Biochemist: The target is a DUF5615 domain-containing protein from an Alphaproteobacteria bacterium: MSARDMASGLLFDECVDLTLAVPAFSPHAQIVLVRDILPGANDHVVLADARSRGFILVTEDAGFGRLLFHLKAPSPKGIILIALDPLPRHERLKRLMVIAAQALTHAQGAFVTIGPKTVRTRKL

The starting design is a 66-residue minibinder: QPPNPNGIIIVTAELKTDENGQKYIERIATFPDGTVKTRREPATEESYNDYMDMPLMSDEEVLAII

A model of the two together, with the target as the first chain:
Amino acid sequence: MSARDMASGLLFDECVDLTLAVPAFSPHAQIVLVRDILPGANDHVVLADARSRGFILVTEDAGFGRLLFHLKAPSPKGIILIALDPLPRHERLKRLMVIAAQALTHAQGAFVTIGPKTVRTRKL
Amino acid sequence: QPPNPNGIIIVTAELKTDENGQKYIERIATFPDGTVKTRREPATEESYNDYMDMPLMSDEEVLAII
């Protein structure tokens, strides 16, 4: 199976601000929304769905870190945590537009956090 | 390391094992000017997971440890 046939999609958790994240990520990957396929699902169900699809989970909920690292939940292909709350909205969009492609590259096999001044990667 | 036009510091962390079987965390920080800093500290698989390194820290906390 070629790399193209295994190309990543993104699963967006319900907490994600779509007006910022969809424009930033949609040029680079297929997006599936939890609100469309699993409305109201808890974090364990969301993780399991991302894993079953071979997708990278995109979230603004740091609690996924506890699930993966402390509770040892099986991981999806990767996770991107958007942690841009300290920035005003237009700065958040600007940051995401600039970094989205790079963050997706880093997120394969990793937990990536997009912060106001740093992009942090921890291998899963 | 590629240039980072918006002043973003890229930090990676990985649990590694040395020649003697000793586990350690390796952190690599790449700064906007291309400067790279590497830090290593002894670790276990447990402490690496419990530390919840960088994914859950603030920018300020991350910058304090690199």
């Amino acid at each position: 199976m070629s790399a193209r046939d295994m190309a990543s999609g993104l699963l967006f958790d319900e907490c994600v601000d779509l007006t910022l994240a969809v424009p930033a990520f949609s040029p680079h990957a297929q997006i599936v929304l939890v609100r469309d396929i699993l409305p109201g699902a808890n974090d364990h169900v969301v993780l399991a769905d991302a894993r079953s699809r071979g997708f990278i989970l995109v979230t603004e909920d740091a609690g996924f870190g506890r699930l993966l690292f402390h509770l040892k939940a099986p991981s999806p292909k990767g996770i991107i945590l958007i942690a841009l709350d300290p920035l005003p909205r237009h700065e958040r969009l600007k940051r995401l537009m600039v970094i989205a492609a790079q963050a997706l590259t880093h997120a394969q096999g990793a937990f990536v956090t997009i912060g106001p001044k740093t992009v942090r990667t921890r291998k899963l | 390391q590629p240039p980072n036009p918006n002043g973003i510091i890229i930090v990676t962390a990985e649990l590694k094992t040395d020649e003697n079987g000793q586990k350690y965390i390796e952190r690599i920080a790449t700064f906007p000017d291309g400067t790279v800093k590497t830090r290593r500290e002894p670790a276990t698989e447990e402490s690496y997971n419990d530390y919840m390194d960088m994914p859950l820290m603030s920018d300020e906390e991350v910058l304090a440890i690199i």

Where do they meet?

Structural biologist: The binder's first strand pairs with the target's backbone at K117, V119 and T121. Its first helix lies against target A62, F69, F111 and R122, and its second against T118 and R120. All structures and binding outcomes here are computed, not measured.

Biochemist: Call the best design so far the parent. The first variant has M to E at position 54 and E to D at 60. M54 rests against target R120 and hydrogen-bonds to it through the backbone; E60 has no steady partner. True or false: it would outperform the parent.

Structural biologist: False, a tie is predicted. E54 only grazes R120, while D60 forms a salt bridge with target K117, perhaps offsetting the loss.

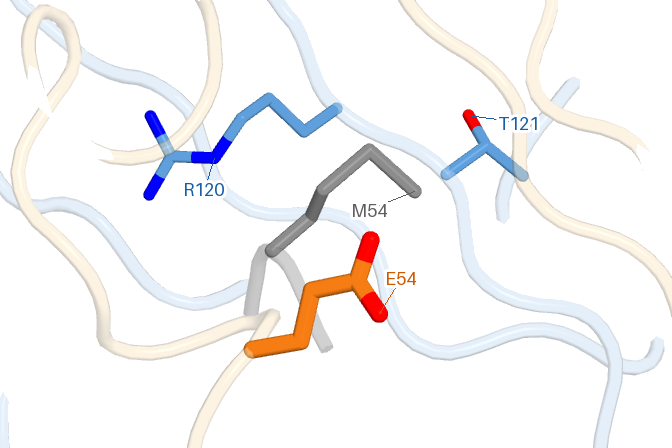
M to E at position 54 near target R120 and T121, with the old side chain gray, the new orange and target residues blue. Throughout, dashed lines are the polar contacts of just the one model drawn; the text counts only contacts that most of the models share.

Biochemist: What is expected of E to Q at position 14 and D to Y at 50? E14 contacts target K123, and D50 skims target H70.

Structural biologist: Likely comparable binding. Q14 loosens against K123, and Y50 stays marginal despite its size.

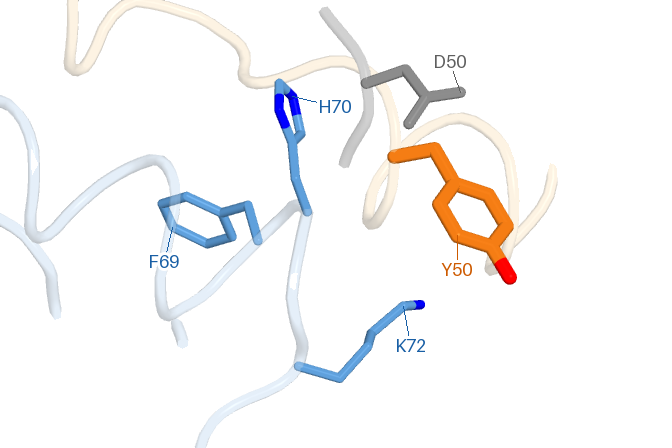
D to Y at position 50, near target F69, H70 and K72.

Biochemist: How would binding shift with V to E at position 11 and D to N at 59? V11 pairs with target V119 and T121. D59, in the second helix, hydrogen-bonds to target K117 and T118 and salt-bridges R120.

Structural biologist: It would likely weaken greatly. No reliable pose emerges. Asparagine lacks the charge for that bridge, but either change could be responsible.

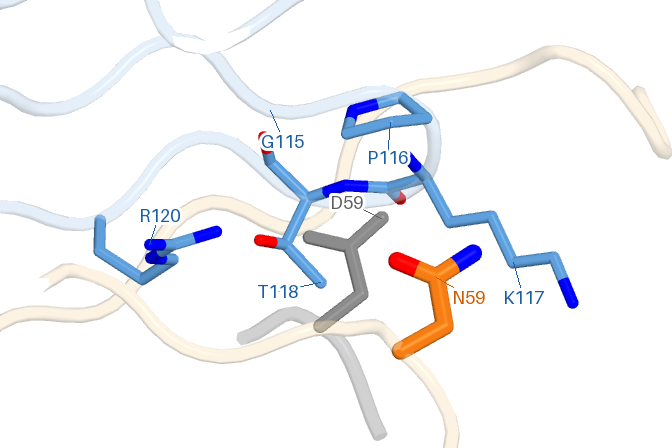
D to N at position 59, overlaid on the parent's pose near target K117, T118 and R120.

Biochemist: Take V to I at position 11, in the paired strand, and Y to F at 48, which hydrogen-bonds to target R122. Would that beat the parent?

Structural biologist: No, they would probably tie. I11 adds contact with target T118 and R120. F48 loses a hydrogen bond but keeps the backbone one, suggesting the hydroxyl is dispensable.

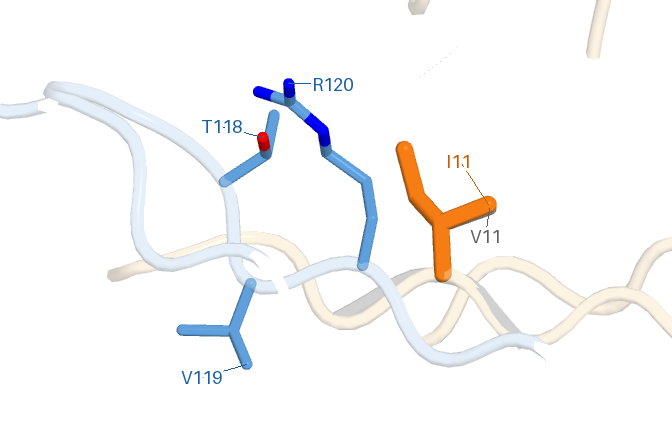
V to I at position 11, near target T118, V119 and R120.

Biochemist: Give the outlook for L to M at position 56, which touches target A62, and D to Q at 59, target R120's partner.

Structural biologist: Likely impaired. The pose is uncertain, though losing the acid is again a plausible cause.

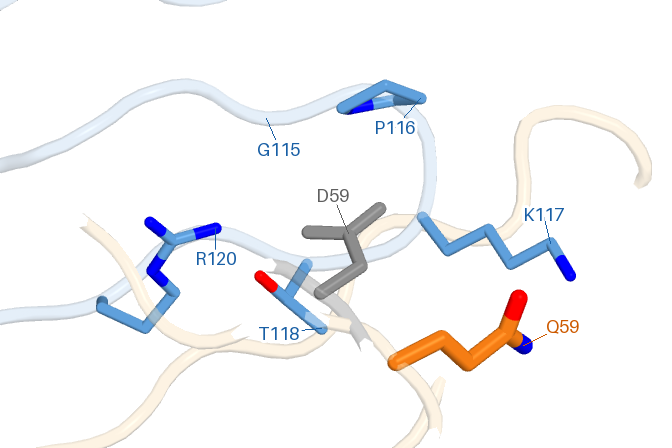
D to Q at position 59, overlaid on the parent's pose near target T118 and R120.

Biochemist: How would binding respond to N to L at position 6, a loop residue against target V98, and D to E at 50, beside target H70?

Structural biologist: It would probably not shift. L6 also reaches target R95, while E50 remains peripheral.

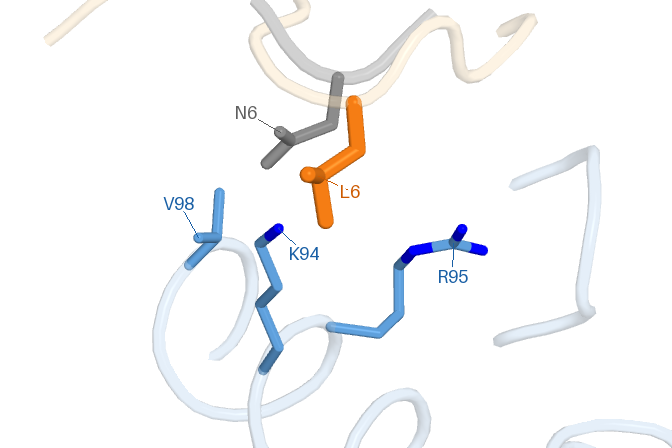
N to L at position 6, near target K94, R95 and V98.

Biochemist: True or false: L to K at position 56 and D to N at 59, altering the contacts with target A62 and R120, would outperform the parent.

Structural biologist: False, it is predicted to underperform. No dependable pose shows why, but an amide seems a poor substitute for D59's carboxylate.

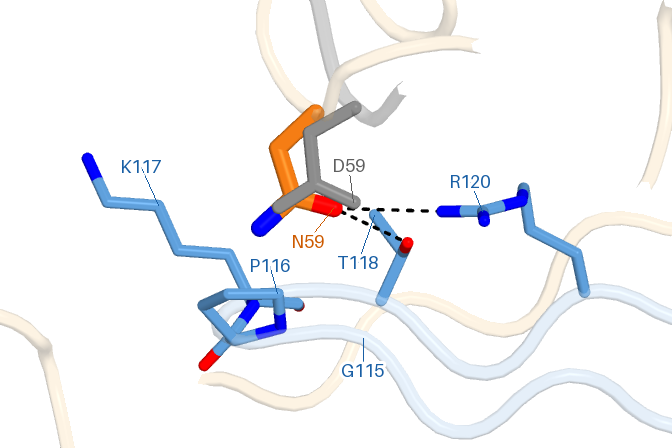
D to N at position 59, near target K117, T118 and R120.

Biochemist: What do you expect from I to R at position 10 and V to D at 11? I10 brushes target Q102, H106 and V119; V11 pairs strands.

Structural biologist: Likely comparable binding. R10 hydrogen-bonds to Q102 and H106, while binder N49 loses its bond to target R122. D11 preserves the pairing, presumably because that uses only backbone atoms.

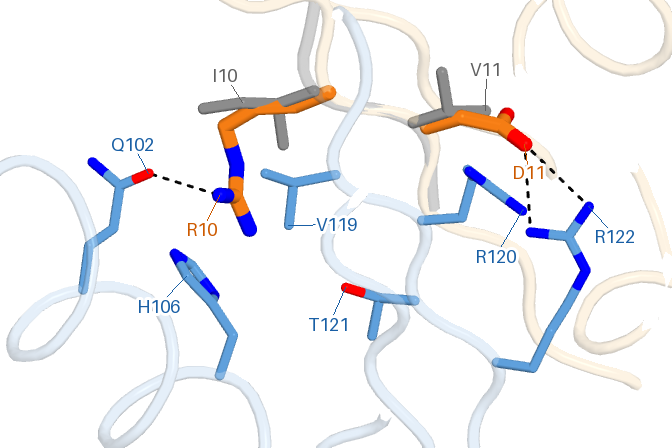
I to R at position 10 and V to D at 11, near target Q102, H106, V119 and T121.

Biochemist: How would binding shift with D to E at position 53, which grazes target R122, and D to A at 59, which bridges to target R120?

Structural biologist: It would likely weaken. E53 gains a hydrogen bond to target R66's backbone, but A59 holds nothing steadily, and binder M57 loses its bond to R120. Those losses probably outweigh the gain.

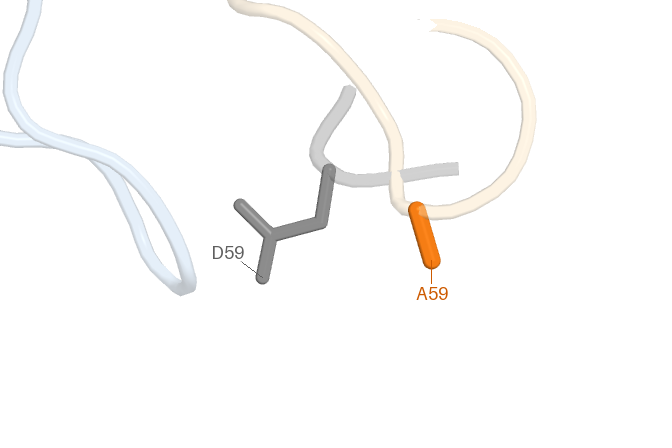
D to A at position 59, with the parent overlaid on the new pose.

Biochemist: Would V to M at position 11, in the paired strand, and D to Y at 59, against target P116 through T118, beat the parent?

Structural biologist: No, it is predicted to fall far short, with no trustworthy pose. A bulky neutral ring may fit poorly where aspartate accepts hydrogen bonds.

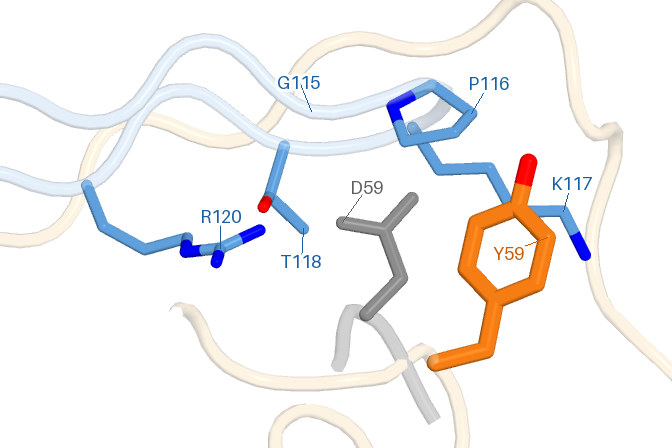
D to Y at position 59, overlaid on the parent's pose near target P116, K117 and T118.

Biochemist: Give the expected outcome for D to Q at position 53, marginal at target R122, with D to Y at 59, target R120's partner.

Structural biologist: Likely impaired, and the pose is unresolved. Every variant replacing D59 suffers whatever accompanies it, which implicates that aspartate, though none changes it alone.

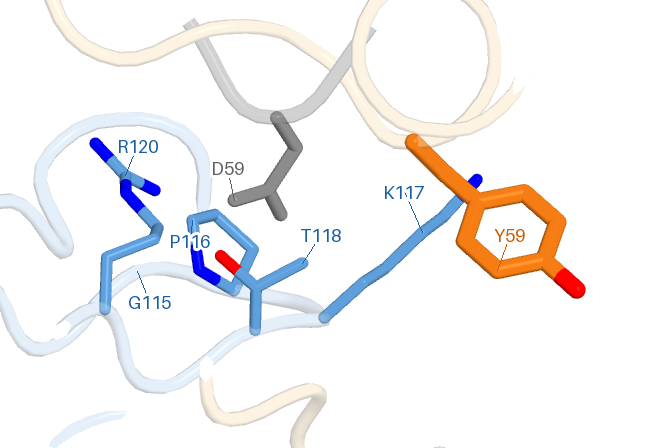
D to Y at position 59, overlaid on the parent's pose near target T118 and R120.

Biochemist: How would binding move with I to Y at position 10, loosely facing target Q102 and H106, and M to L at 57, whose backbone bonds to target R120?

Structural biologist: It would probably strengthen, making this the new parent. Y10 hydrogen-bonds to Q102 and lies against target H106 and V119; L57 keeps the backbone bond. A ring with a polar tip seems suited to that mixed surface, although neither change is isolated.

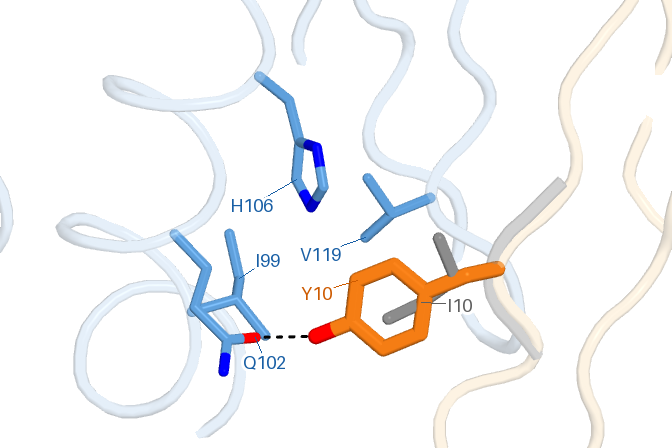
I to Y at position 10, near target I99, Q102, H106 and V119.

Biochemist: Consider I to F at position 8, a loop residue against target R95, T118 and V119, and L to K at 56, against target A62. True or false: it would outperform the parent.

Structural biologist: False, a tie is expected. F8 adds target I99 and K117, while K56 leaves A62, so the effects may cancel.

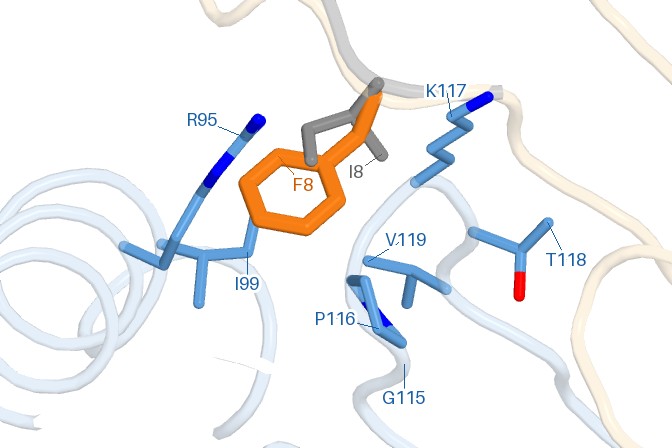
I to F at position 8, near target R95, I99, K117 and V119.

Biochemist: What is the outlook for E to Q at position 14, now just brushing target K123, and L to R at 57, bonded to target R120?

Structural biologist: Likely comparable. Q14 settles against K123, though binder N49 and M54 lose hydrogen bonds. R57 keeps its backbone bond, which apparently tolerates different side chains.

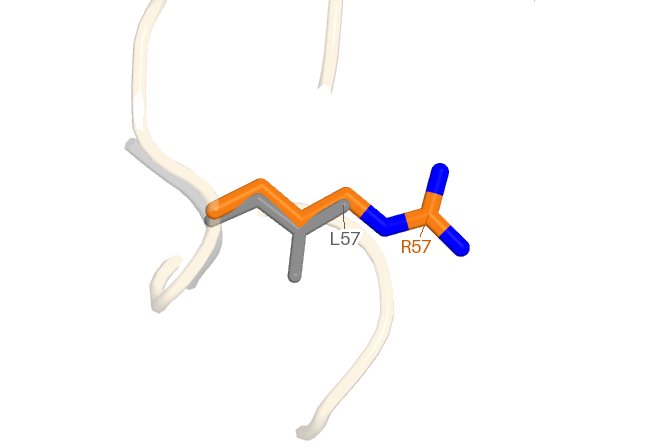
L to R at binder position 57.

Biochemist: How would binding shift with I to F at position 8, against target R95, T118 and V119, and P to D at 55? P55, in the first helix, touches target F111 and R122 and makes a backbone bond to T113.

Structural biologist: It would probably strengthen, and both changes carry forward. F8 again reaches target I99 and K117, and D55 salt-bridges R122 while retaining F111. The earlier tie with F8 hints that the charge pair matters, but that variant also carries K56.

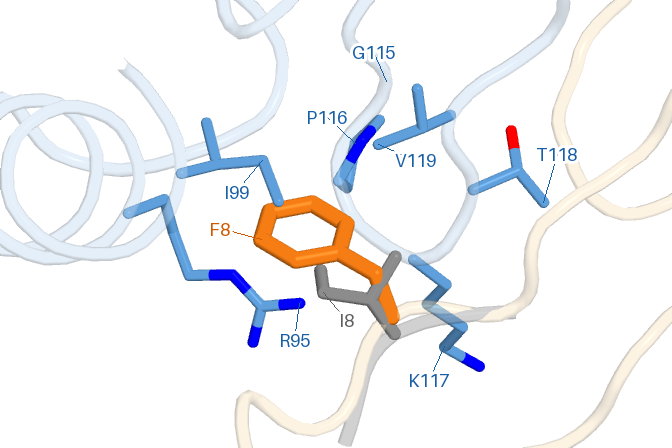
I to F at position 8, near target R95, I99, T118 and V119.

Biochemist: Would E to I at position 41 and L to K at 56 beat this parent? E41, in the third strand, has no steady target contact, and L56 now only skims target A62.

Structural biologist: Yes, it is predicted to, and it becomes the parent. Neither new residue gains contacts. Binder D59 engages target G115, P116 and T118 more fully, but the contacts don't explain how these changes help.

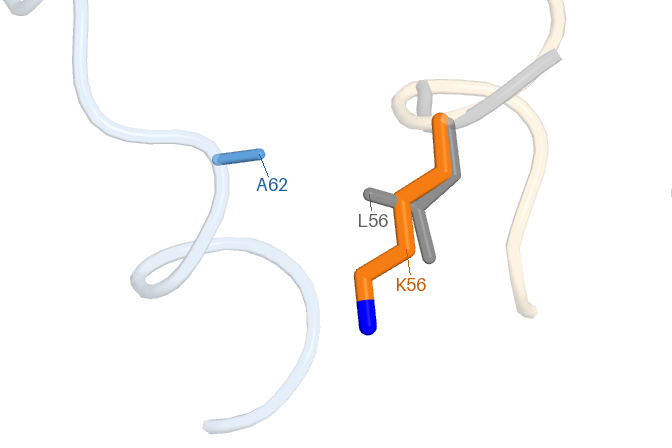
L to K at position 56, near target A62.

Biochemist: Give the expected result of F to V at position 8, spanning target R95, I99 and K117 through V119, and A to D at 13, paired with target T121.

Structural biologist: Likely impaired. D13 keeps the pairing, but V8 no longer reaches target I99 or T118. Valine may be too small, though the added charge could also cost something.

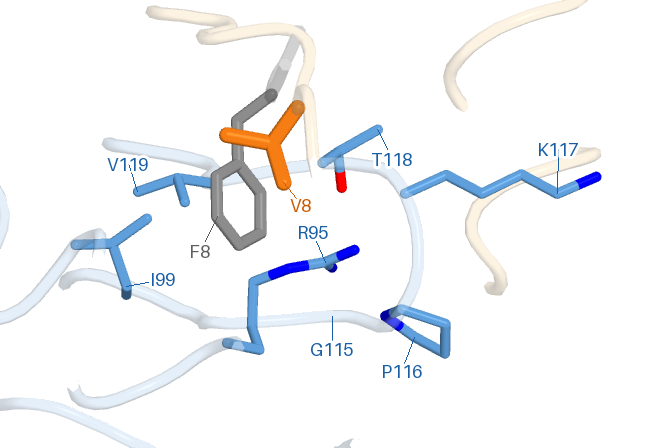
F to V at position 8, near target R95, I99 and T118.

Biochemist: How would binding respond to M to F at position 52, against target F69 and H70, and L to I at 57, bonded to target R120?

Structural biologist: It would likely weaken sharply. Both keep their backbone bonds, but F52 loses F69 and H70, and binder D53 loses its hydrogen bond to H70. Flexible methionine may fit where a rigid ring cannot, though isoleucine's branching could contribute.

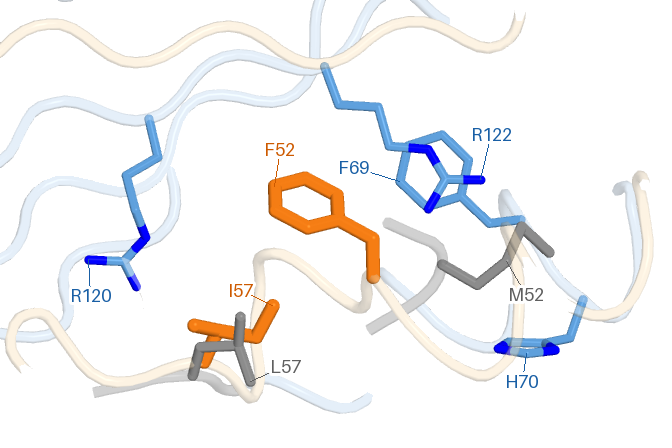
M to F at position 52 and L to I at 57, near target F69, H70, R120 and R122.

Biochemist: Take D to Y at position 55, salt-bridged to target R122, and V to L at 62, against target R120. True or false: it would outperform the parent.

Structural biologist: False, it is expected to underperform. Y55 adds contacts including target A62, G65 and F69, and L62 adds T118. The salt bridge disappears, and the extra contact apparently fails to compensate.

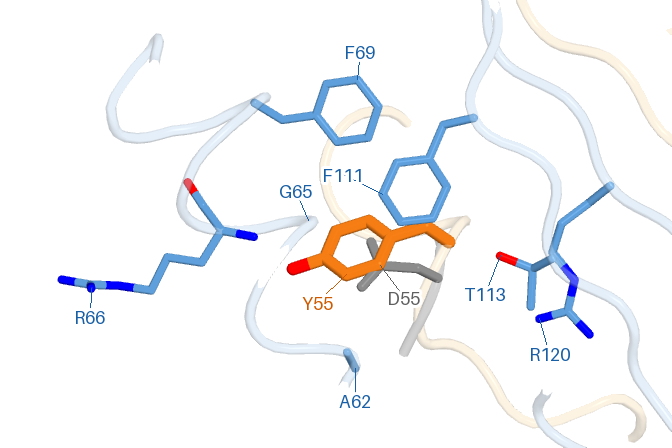
D to Y at position 55, near target A62, G65, F69 and F111.

Biochemist: Which design is best overall?

Structural biologist: The one carrying F8, Y10, I41, D55, K56 and L57, predicted to bind far better than the start, in a confidently modelled pose: QPPNPNGFIYVTAELKTDENGQKYIERIATFPDGTVKTRRIPATEESYNDYMDMDKLSDEEVLAII

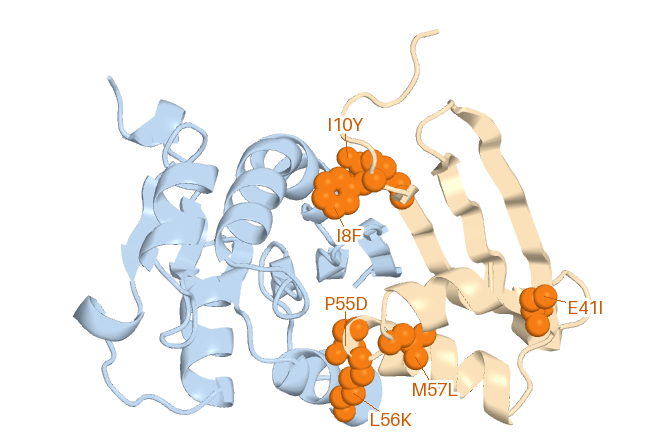
The final complex, with the target pale blue, the binder pale orange and side chains differing from the start as orange spheres.

Biochemist: So what does this target want from a binder?

Structural biologist: The predictions favor a strand pairing through binder positions 9, 11 and 13 with target K117, V119 and T121. Beside it they favor aromatics: F8 against target R95 and I99, and Y10 against Q102 and H106. Aspartates should face the target's arginines, D55 at R122 and, most consistently, D59 at R120, with flexible M52 against target F69 and H70.

Because the changes come in pairs, individual roles remain inferences. Still, the predictions argue against replacing D59, shrinking F8, or putting rings at binder positions 52 and 55, even where a ring touches more of the target.